Target, an addiction module antitoxin from Epsilonproteobacteria: MTYKVSLIEESKKDIKNLIKKYPLIKKDILTLIDSLEIEPISIGIHLGKNIYKIRIKNSSNKKGKSGGFRVIYYVITEYFEVLILKIYSKSYIDSMSDEDILKILEKALEE

Starting antibody Fv, with heavy (HC) and light (LC) chains each numbered sequentially: VH: QVQLQESGPGLVEPSGTLSLTCAVSGGSGSSYSTWTWVRQTPGTGLEWIGEINTRGKEKYNPSLKSRVTISVDKSKNQFSLKLSSVIAADTAAYYCARREFGPEIEEYWGQGTLVTVSS VL: DIQMTQSPSSLSASVGDRVSITCRASQNVGRNSNWYQQKPGKAPKLLINAASNKASGVPSRVSGSGSGTDFTLTISSLQSEDFATYYCQQLTPDSRTFGQGTKVEIK

Here is the predicted structure of the unmutated complex.
């Protein structure tokens, strides 16, 4: 099964902001995209409403211990599509509220 | 509330064309939707005919694809089914359905309409 | 073409019973499997998408599980409104295929 994985305006902005501190982020996201294209549902934690969260490696962290990236994505099973909604590190955001995630999704679906 | 209603002739001659319209009223405003035709017989159960999404991607059941066309009239908020070269086995209840994607997945179905292929 | 085989084709049960319906795909479909409920004279109703995700308004007693080729719909304590025919559906990028259905009848 092959899913089409897309970034939305919000997650594109996230990459632009994070690349300033984390120059390898594009490689990390491409690795995630490869995994999501194969099977997006079982590799993440379901947050409800077909929204998922996954923690991925932050290759820009040389110590390699803490603080991978958090990625929130939405799966449209019928279309075989994934929308990457938000990318953040815990250095910037401790957690995302359900309300904030839903606002991001609603805006993305209007694009 | 979204409501769907199938309409069209209930009787079609063999080798003719089955033609149905699904009228849609209401809606959530979601930009991601799929418009689907499904049919049902006691012998074959539910059978997916095909679908079109809001980005224009069309998909058809491979066993029917040479005979089937689904189209959308956005100005009338309607979508249609044409099935050519019909045979007795095409006698079925035909349903239209619409799935809207968003924070909640919503799926709406018409009541179904029986189409009989007989001379 | 991917084929789905549902088992059993019918079953009889009483209110309060736990029932399970299985569906096998002829090849690996990952988690791309849905479950539908249909009552006489009515259109189908989506219960489960993506193997285990409940659709809006589906009661907690209804659950789905499985991946790959084998999928299960479970109703943990059958209620009077659950007597219906149930269909699994698998999805690929190019097709959708329903199982043949399972009729759940009152004993």
């Amino acid at each position: 099964m092959t899913y089409k994985v897309s970034l939305i305006e919000e997650s594109k902005k996230d990459i632009k902001n994070l690349i300033k501190k984390y120059p390898l982020i594009k490689k990390d996201i491409l690795t995630l995209i490869d995994s999501l294209e194969i099977e997006p549902i079982s590799i993440g934690i379901h947050l409800g409403k077909n929204i998922y969260k996954i923690r991925i490696k932050n290759s820009s962290n040389k110590k390699g211990k803490s603080g991978g990236f958090r990625v929130i994505y939405y799966v449209i099973t019928e279309y075989f599509e994934v929308l990457i909604l938000k990318i953040y590190s815990k250095s910037y955001i401790d957690s995302m509220s359900d309300e904030d995630i839903l606002k991001i999704l609603e805006k993305a679906l209007e694009e | 509330q979204v409501q769907l209603q199938e309409s069209g002739p209930g009787l079609v001659e063999p080798s003719g064309t089955l033609s149905l319209t699904c009228a849609v009223s209401g809606g959530s405003g979601s930009s991601y939707s799929t418009w689907t035709w499904v049919r049902q017989t006691p012998g074959t159960g539910l059978e997916w005919i095909g679908e079109i999404n809001t980005r224009g991607k069309e998909k058809y059941n491979p066993s029917l694809k040479s005979r089937v066309t689904i189209s959308v009239d956005k100005s009338k908020n309607q979508f249609s089914l044409k099935l050519s070269s019909v045979i007795a086995a095409d006698t079925a209840a035909y349903y239209c359905a619409r799935r809207e994607f968003g924070p909640e997945i919503e799926e709406y179905w018409g009541q179904g309409t029986l189409v009989t292929v007989s001379s | 073409d991917i084929q789905m085989t549902q088992s059993p084709s019918s079953l009889s049960a009483s209110v309060g019973d736990r029932v399970s319906i299985t569906c096998r795909a002829s090849q690996n479909v990952g988690r791309n499997s849905n479950w539908y409920q249909q009552k006489p004279g009515k259109a189908p109703k989506l219960l489960i998408n993506a193997a285990s995700n409940k659709a809006s308004g589906v009661p907690s007693r209804v659950s789905g599980s499985g991946s790959g080729t084998d999928f299960t719909l479970t109703i943990s304590s059958l209620q009077s409104e659950d007597f219906a025919t149930y269909y699994c559906q698998q999805l690929t990028p190019d097709s959708r295929t329903f199982g043949q259905g399972t009729k759940v009848e009152i004993k």

All structures and changes in binding described here are computed, not measured.

## Variant 1: HC 53 and 55

With HC Asn53Ser and Arg55Gln in CDR-H2, predicted binding is essentially unchanged, and the starting design stays. HC Ser53 packs on target Tyr79 as asparagine did, while neutral HC Gln55 gives up the salt bridge to target Glu81. That bridge seems dispensable here, though shifting LC hydrogen bonds may mask a cost.

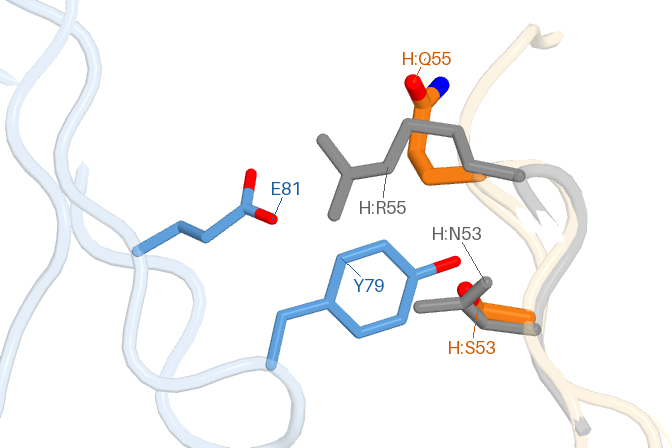
HC Asn53Ser and Arg55Gln near target Tyr79 and Glu81, with old side chains gray, new ones orange and target residues blue. The close-ups each come from a single predicted structure, whose polar contacts are dashed; the description keeps to bonds found in a majority of the models.

## Variant 2: LC 32 and 49

LC Asn32Arg with Asn49Ala ranks worse. LC Asn32 had hydrogen-bonded to target Tyr3 and packed on Phe80, while framework LC Asn49 bonded to target Asn50. The variant cannot be placed reliably, but arginine may crowd the first site, and alanine's side chain cannot hydrogen-bond at the second.

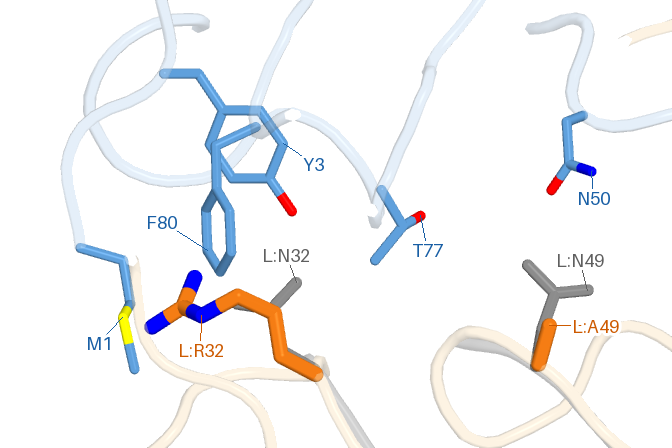
LC Asn32Arg and Asn49Ala, overlaid on the earlier pose, with target Tyr3, Asn50 and Phe80.

## Variant 3: HC 32, 101 and 102, LC 28

Combining HC Tyr32His, Phe101Tyr and Gly102Leu with LC Asn28Ala makes predicted binding far weaker, and leaves the pose uncertain. HC Tyr32 had rested on target Ile76, Tyr79, Leu83 and Leu109, with HC Phe101 sharing part of that surface. Smaller, more polar histidine may cover this greasy patch poorly, though any of the swaps could contribute.

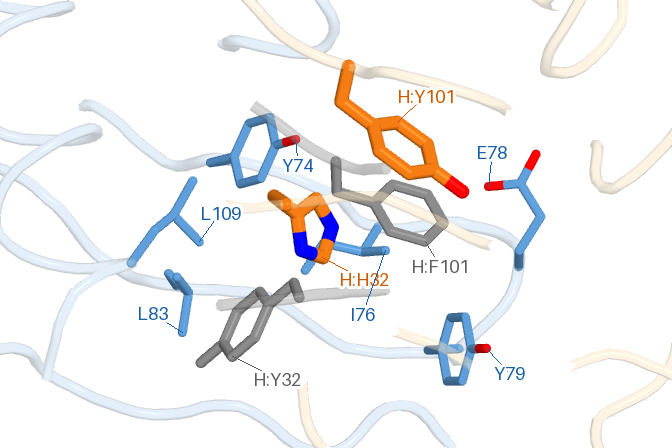
HC Tyr32His and Phe101Tyr beside target Ile76, Tyr79, Leu83 and Leu109.

## Variant 4: HC 32, LC 49, 91 and 93

Computed binding drops sharply with HC Tyr32Ile plus LC Asn49Tyr, Leu91Arg and Pro93Asp. No dependable complex emerges. LC Leu91 and Pro93 had both packed on target Phe80, so the variant plausibly suffers from putting charges against a nonpolar ring while also removing the aromatic ring at HC 32.

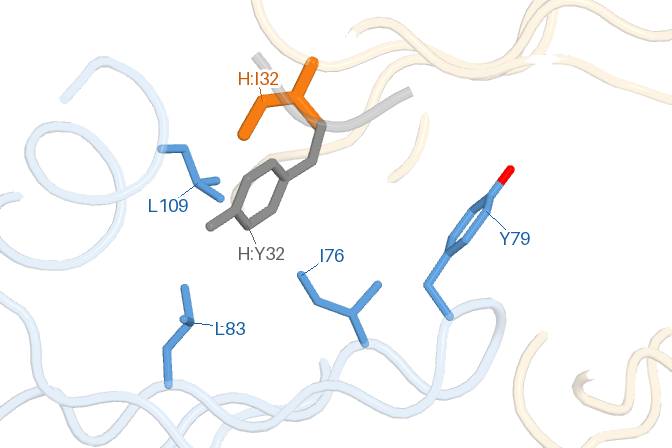
HC Tyr32Ile with target Ile76, Tyr79, Leu83 and Leu109.

## Variant 5: HC 31, 33, 51 and 102

HC Ser31Thr, Ser33Gln, Glu51Asp and Gly102Leu together are predicted to bind worse. HC Leu102 reaches target Leu105 and Glu106, and HC Asp51 bonds to target Tyr79. However, HC 31, 33 and 102 lose their hydrogen bonds to target Leu109, Tyr79 and Tyr74 respectively, and HC Tyr32 slips off target Tyr79 and Leu83. The new contacts apparently do not repay those losses.

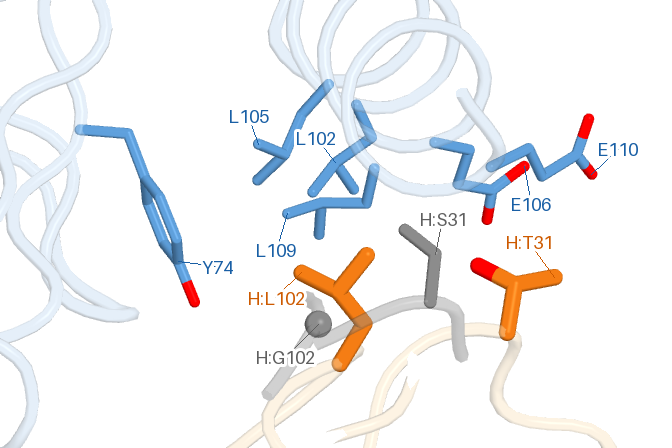
HC Gly102Leu and Ser31Thr with target Tyr74, Leu105, Glu106, Leu109 and Glu110.

## Variant 6: HC 32, 102 and 105, LC 29

The set of HC Tyr32Phe, Gly102Asp and Ile105Thr with LC Val29Ser ranks much worse, without a trustworthy pose. Phenylalanine keeps the ring, but serine offers less to target Met1, where LC Val29 packed. Aspartate may also be unwelcome near the target's acidic C-terminal helix.

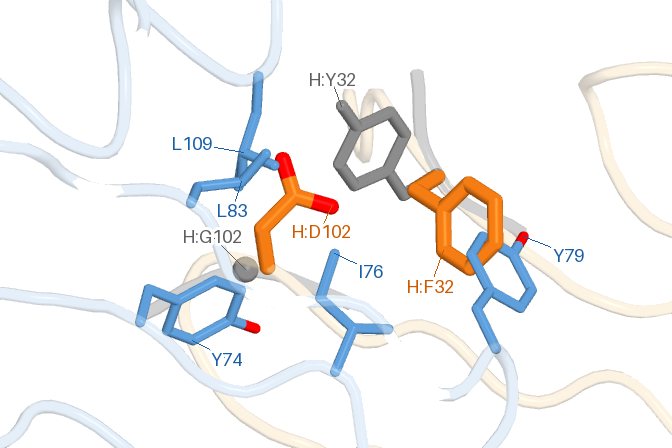
HC Tyr32Phe and Gly102Asp, overlaid on the earlier pose, with target Tyr74, Ile76, Tyr79 and Leu109.

## Variant 7: HC 103 and 104

Predicted binding is far weaker with HC Pro103Glu and Glu104Asp in CDR-H3. HC Pro103 had packed on target Leu102, Leu105 and Glu106, and HC Glu104 paired with target Lys49. The new geometry is unresolved, but replacing a rigid, nonpolar ring with an acid probably fits badly beside leucines and another glutamate.

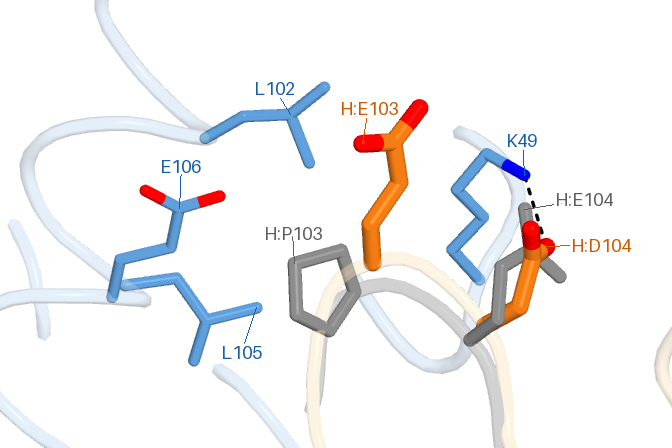
HC Pro103Glu and Glu104Asp with target Lys49, Leu102, Leu105 and Glu106.

## Variant 8: HC 55, 102 and 105, LC 92

HC Arg55Trp, Gly102Ser and Ile105Leu with LC Thr92Ser send computed binding steeply down, and no clear binding mode remains. Tryptophan cannot keep the salt bridge to target Glu81, but variant 1 tolerated losing it. Its bulk may matter, or reduced LC packing on target Met1; the old contacts do not settle this.

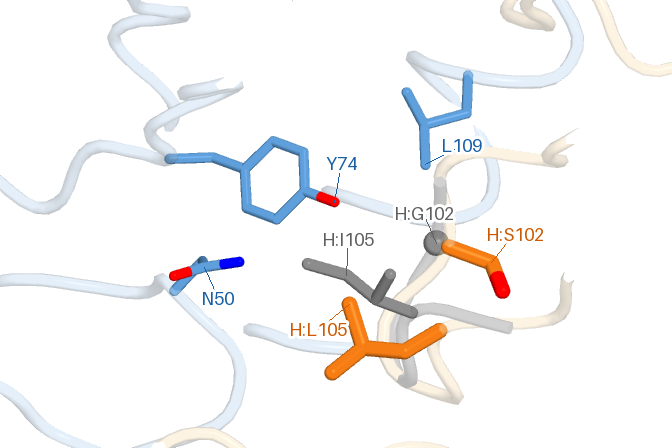
HC Gly102Ser and Ile105Leu with target Asn50, Tyr74 and Leu109.

## Variant 9: HC 55 and 101

HC Arg55Lys with Phe101Gln is predicted to bind far better and becomes the best design so far. HC Phe101 had packed on target Ile76, Glu78 and Tyr79. Glutamine still touches Ile76 and adds hydrogen bonds to target Tyr74 and Glu78, so an amide may suit this partly polar spot. HC Lys55 loses the bridge to target Glu81 and only grazes Tyr79. Elsewhere, HC Ser31 and Lys59 gain bonds to the target backbone. Neither swap is tested alone.

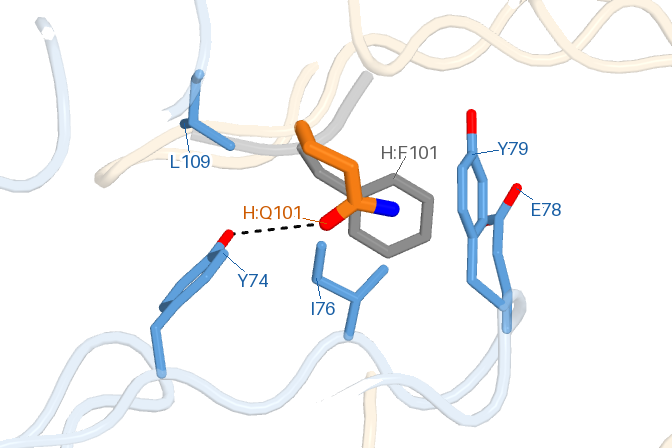
HC Phe101Gln with target Tyr74, Ile76, Glu78 and Tyr79.

## Variant 10: HC 32 and 102, LC 28 and 93

Adding HC Tyr32Val and Gly102Val with LC Asn28Trp and Pro93Phe ranks far worse and gives no convincing pose. Valine is probably too short to span the patch under HC Tyr32. Phenylalanine may also distort the loop where LC Pro93 met target Met1 and Phe80.

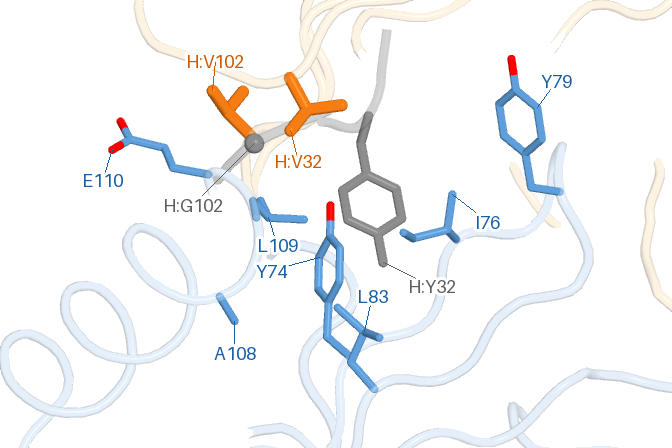
HC Tyr32Val and Gly102Val with target Tyr74, Ile76, Tyr79, Leu83 and Leu109.

## Variant 11: HC 99, 102, 104 and 107

Computed binding goes up with HC Arg99Ser, Gly102Arg, Glu104Ile and Glu107Tyr, all of which are carried forward. HC Ser99 abandons the salt bridge to target Glu78, but HC Tyr107 now hydrogen-bonds to that acid. HC Ile104 packs on target Lys49 instead of pairing with its charge, and HC Arg102 keeps the backbone bond to target Tyr74, so glycine is not essential there. HC Lys55 also reaches target Glu81. Shedding acids may help against this acid-rich face, though the credit cannot be divided.

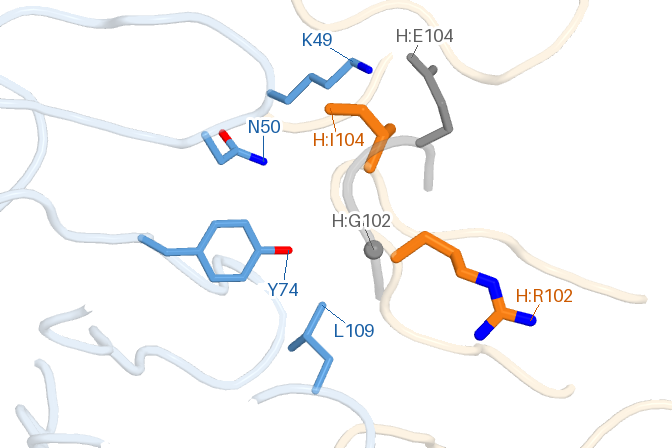
HC Gly102Arg and Glu104Ile with target Lys49, Asn50 and Tyr74.

## Variant 12: HC 34 and 104, LC 50 and 91

HC Thr34Gly and Ile104Tyr with LC Ala50Asn and Leu91Phe rank below the best design so far. Yet HC Gly34 bonds to target Tyr79, HC Tyr104 bonds to the backbone of target Lys49, and both new LC residues pack on target Thr77. Meanwhile HC Thr54 and Lys55 lose contacts with target Tyr79, and HC Gln101 stops packing on target Tyr74. The larger side chains may be displacing more useful interactions.

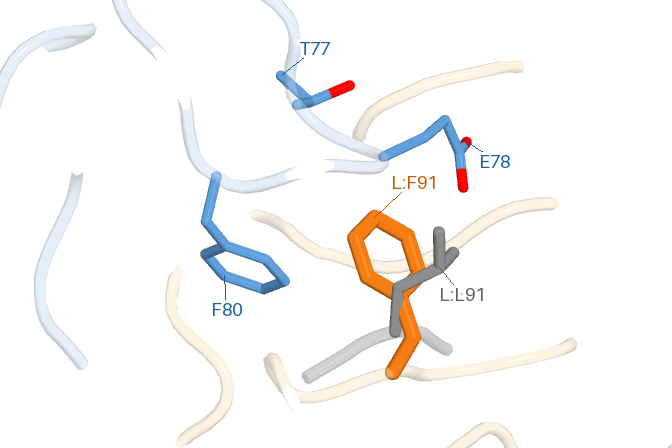
LC Leu91Phe with target Thr77, Glu78 and Phe80.

## Variant 13: HC 30 and LC 30

Predicted binding is stronger with HC Ser30Arg and LC Gly30Arg, and both are kept. HC Ser30 only brushed target Leu109, whereas arginine forms a salt bridge with target Glu106. LC Gly30 had no lasting contact, and its replacement packs on target Ile38 and Glu39. Long, positive side chains seem suited to reaching acids from these underused positions.

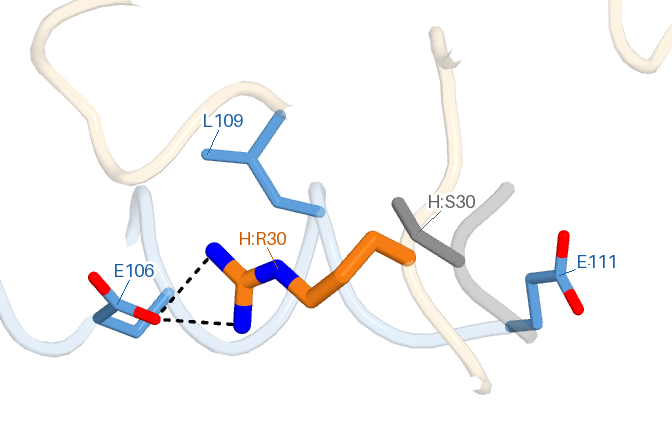
HC Ser30Arg with target Glu106, Leu109 and Glu111.

## Variant 14: HC 30 to 33

Rewriting CDR-H1 with HC Arg30Leu, Ser31Tyr, Tyr32Trp and Ser33Asp is predicted to bind much worse. HC Trp32 keeps the hydrophobic contacts and adds a bond to target Glu81. Around it, however, the salt bridge to target Glu106 disappears, as do the serines' backbone bonds to target Leu109 and Tyr79. HC Thr54 also releases target Tyr79. Covering the patch is apparently not enough without the surrounding polar contacts.

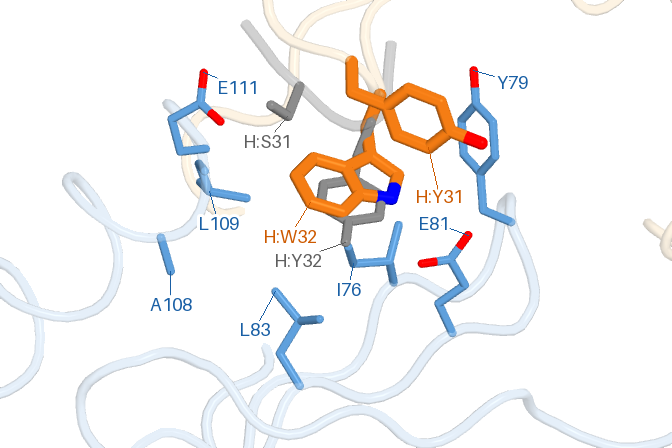
HC Tyr32Trp and Ser31Tyr with target Ile76, Tyr79, Glu81, Leu83 and Leu109.

## Variant 15: HC 33 and LC 49

HC Ser33Gly with LC Asn49Lys ranks far worse, and its placement is uncertain. LC Asn49 had come to hydrogen-bond with target Asn50, Thr77 and Glu78. Lysine is longer and can only donate hydrogen bonds, so it probably cannot reproduce that network. Glycine may loosen the HC backbone that bonded to target Tyr79.

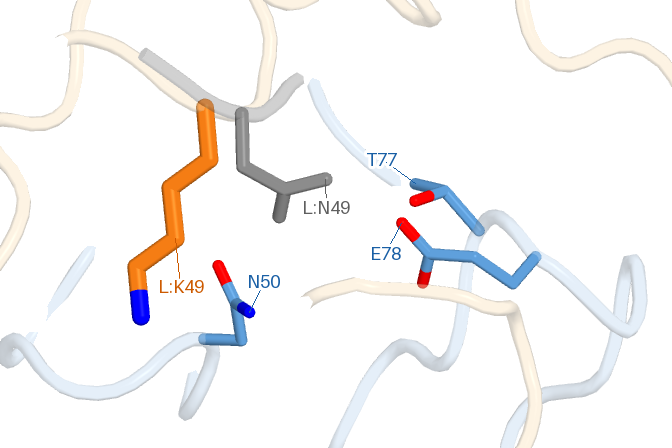
LC Asn49Lys, overlaid on the earlier pose, with target Asn50, Thr77 and Glu78.

## Variant 16: HC 31 and 54

Computed binding falls a long way with HC Ser31Tyr and Thr54Ser, so neither is kept. HC Tyr31 packs on target Glu111, giving up serine's packing and backbone bond with target Leu109. HC Ser54 retains a hydroxyl but loses threonine's hydrogen bonds to target Tyr79. Both sites seem to depend on a precise fit.

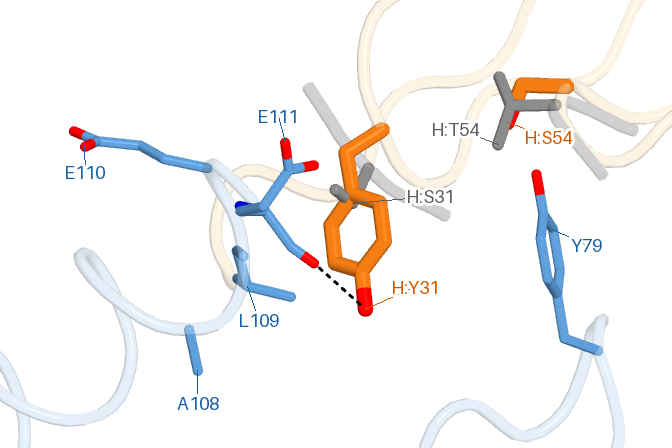
HC Ser31Tyr and Thr54Ser with target Tyr79, Leu109 and Glu111.

## What the predictions favor

Variant 13 is the overall best, predicted to bind far better than the start and with a confidently modelled interface. It carries HC Ser30Arg, Arg55Lys, Arg99Ser, Phe101Gln, Gly102Arg, Glu104Ile and Glu107Tyr, plus LC Gly30Arg.

Final sequence: VH: QVQLQESGPGLVEPSGTLSLTCAVSGGSGRSYSTWTWVRQTPGTGLEWIGEINTKGKEKYNPSLKSRVTISVDKSKNQFSLKLSSVIAADTAAYYCARSEQRPIIEYYWGQGTLVTVSS VL: DIQMTQSPSSLSASVGDRVSITCRASQNVRRNSNWYQQKPGKAPKLLINAASNKASGVPSRVSGSGSGTDFTLTISSLQSEDFATYYCQQLTPDSRTFGQGTKVEIK

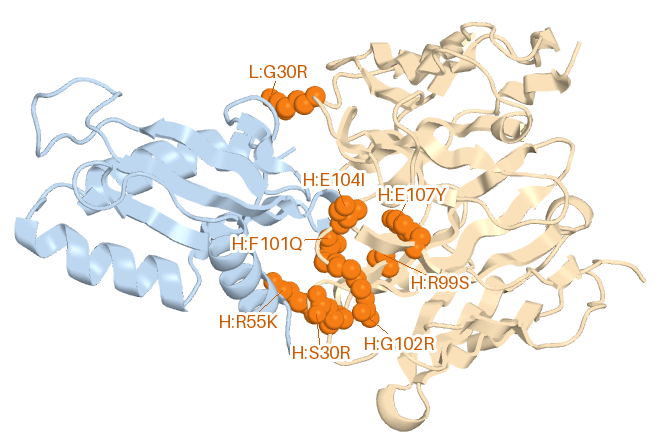
The whole final complex, with the target pale blue, the binder pale orange and changed side chains as orange spheres.

The predictions favor tyrosine at HC 32 over target Ile76, Tyr79, Leu83 and Leu109, flanked by serines at HC 31 and 33 whose backbones hydrogen-bond to the target. HC Thr54 helps hold target Tyr79. In CDR-H3, they favor an amide at HC 101 and proline at HC 103, both meeting target Tyr74. On the light chain, compact nonpolar LC Leu91 and Pro93 cover target Phe80, while LC Asn32 and Asn49 supply short polar links.

Around this core, the favored design offers positive side chains to target Glu106, Glu81 and Glu39 from HC 30, HC 55 and LC 30. Things to avoid are acids at HC 102 and 103, charges against target Phe80, and bulk that trades away the hydrogen bonds to target Tyr79 and Leu109. Because every variant combines swaps, these preferences remain inferences from groups of changes.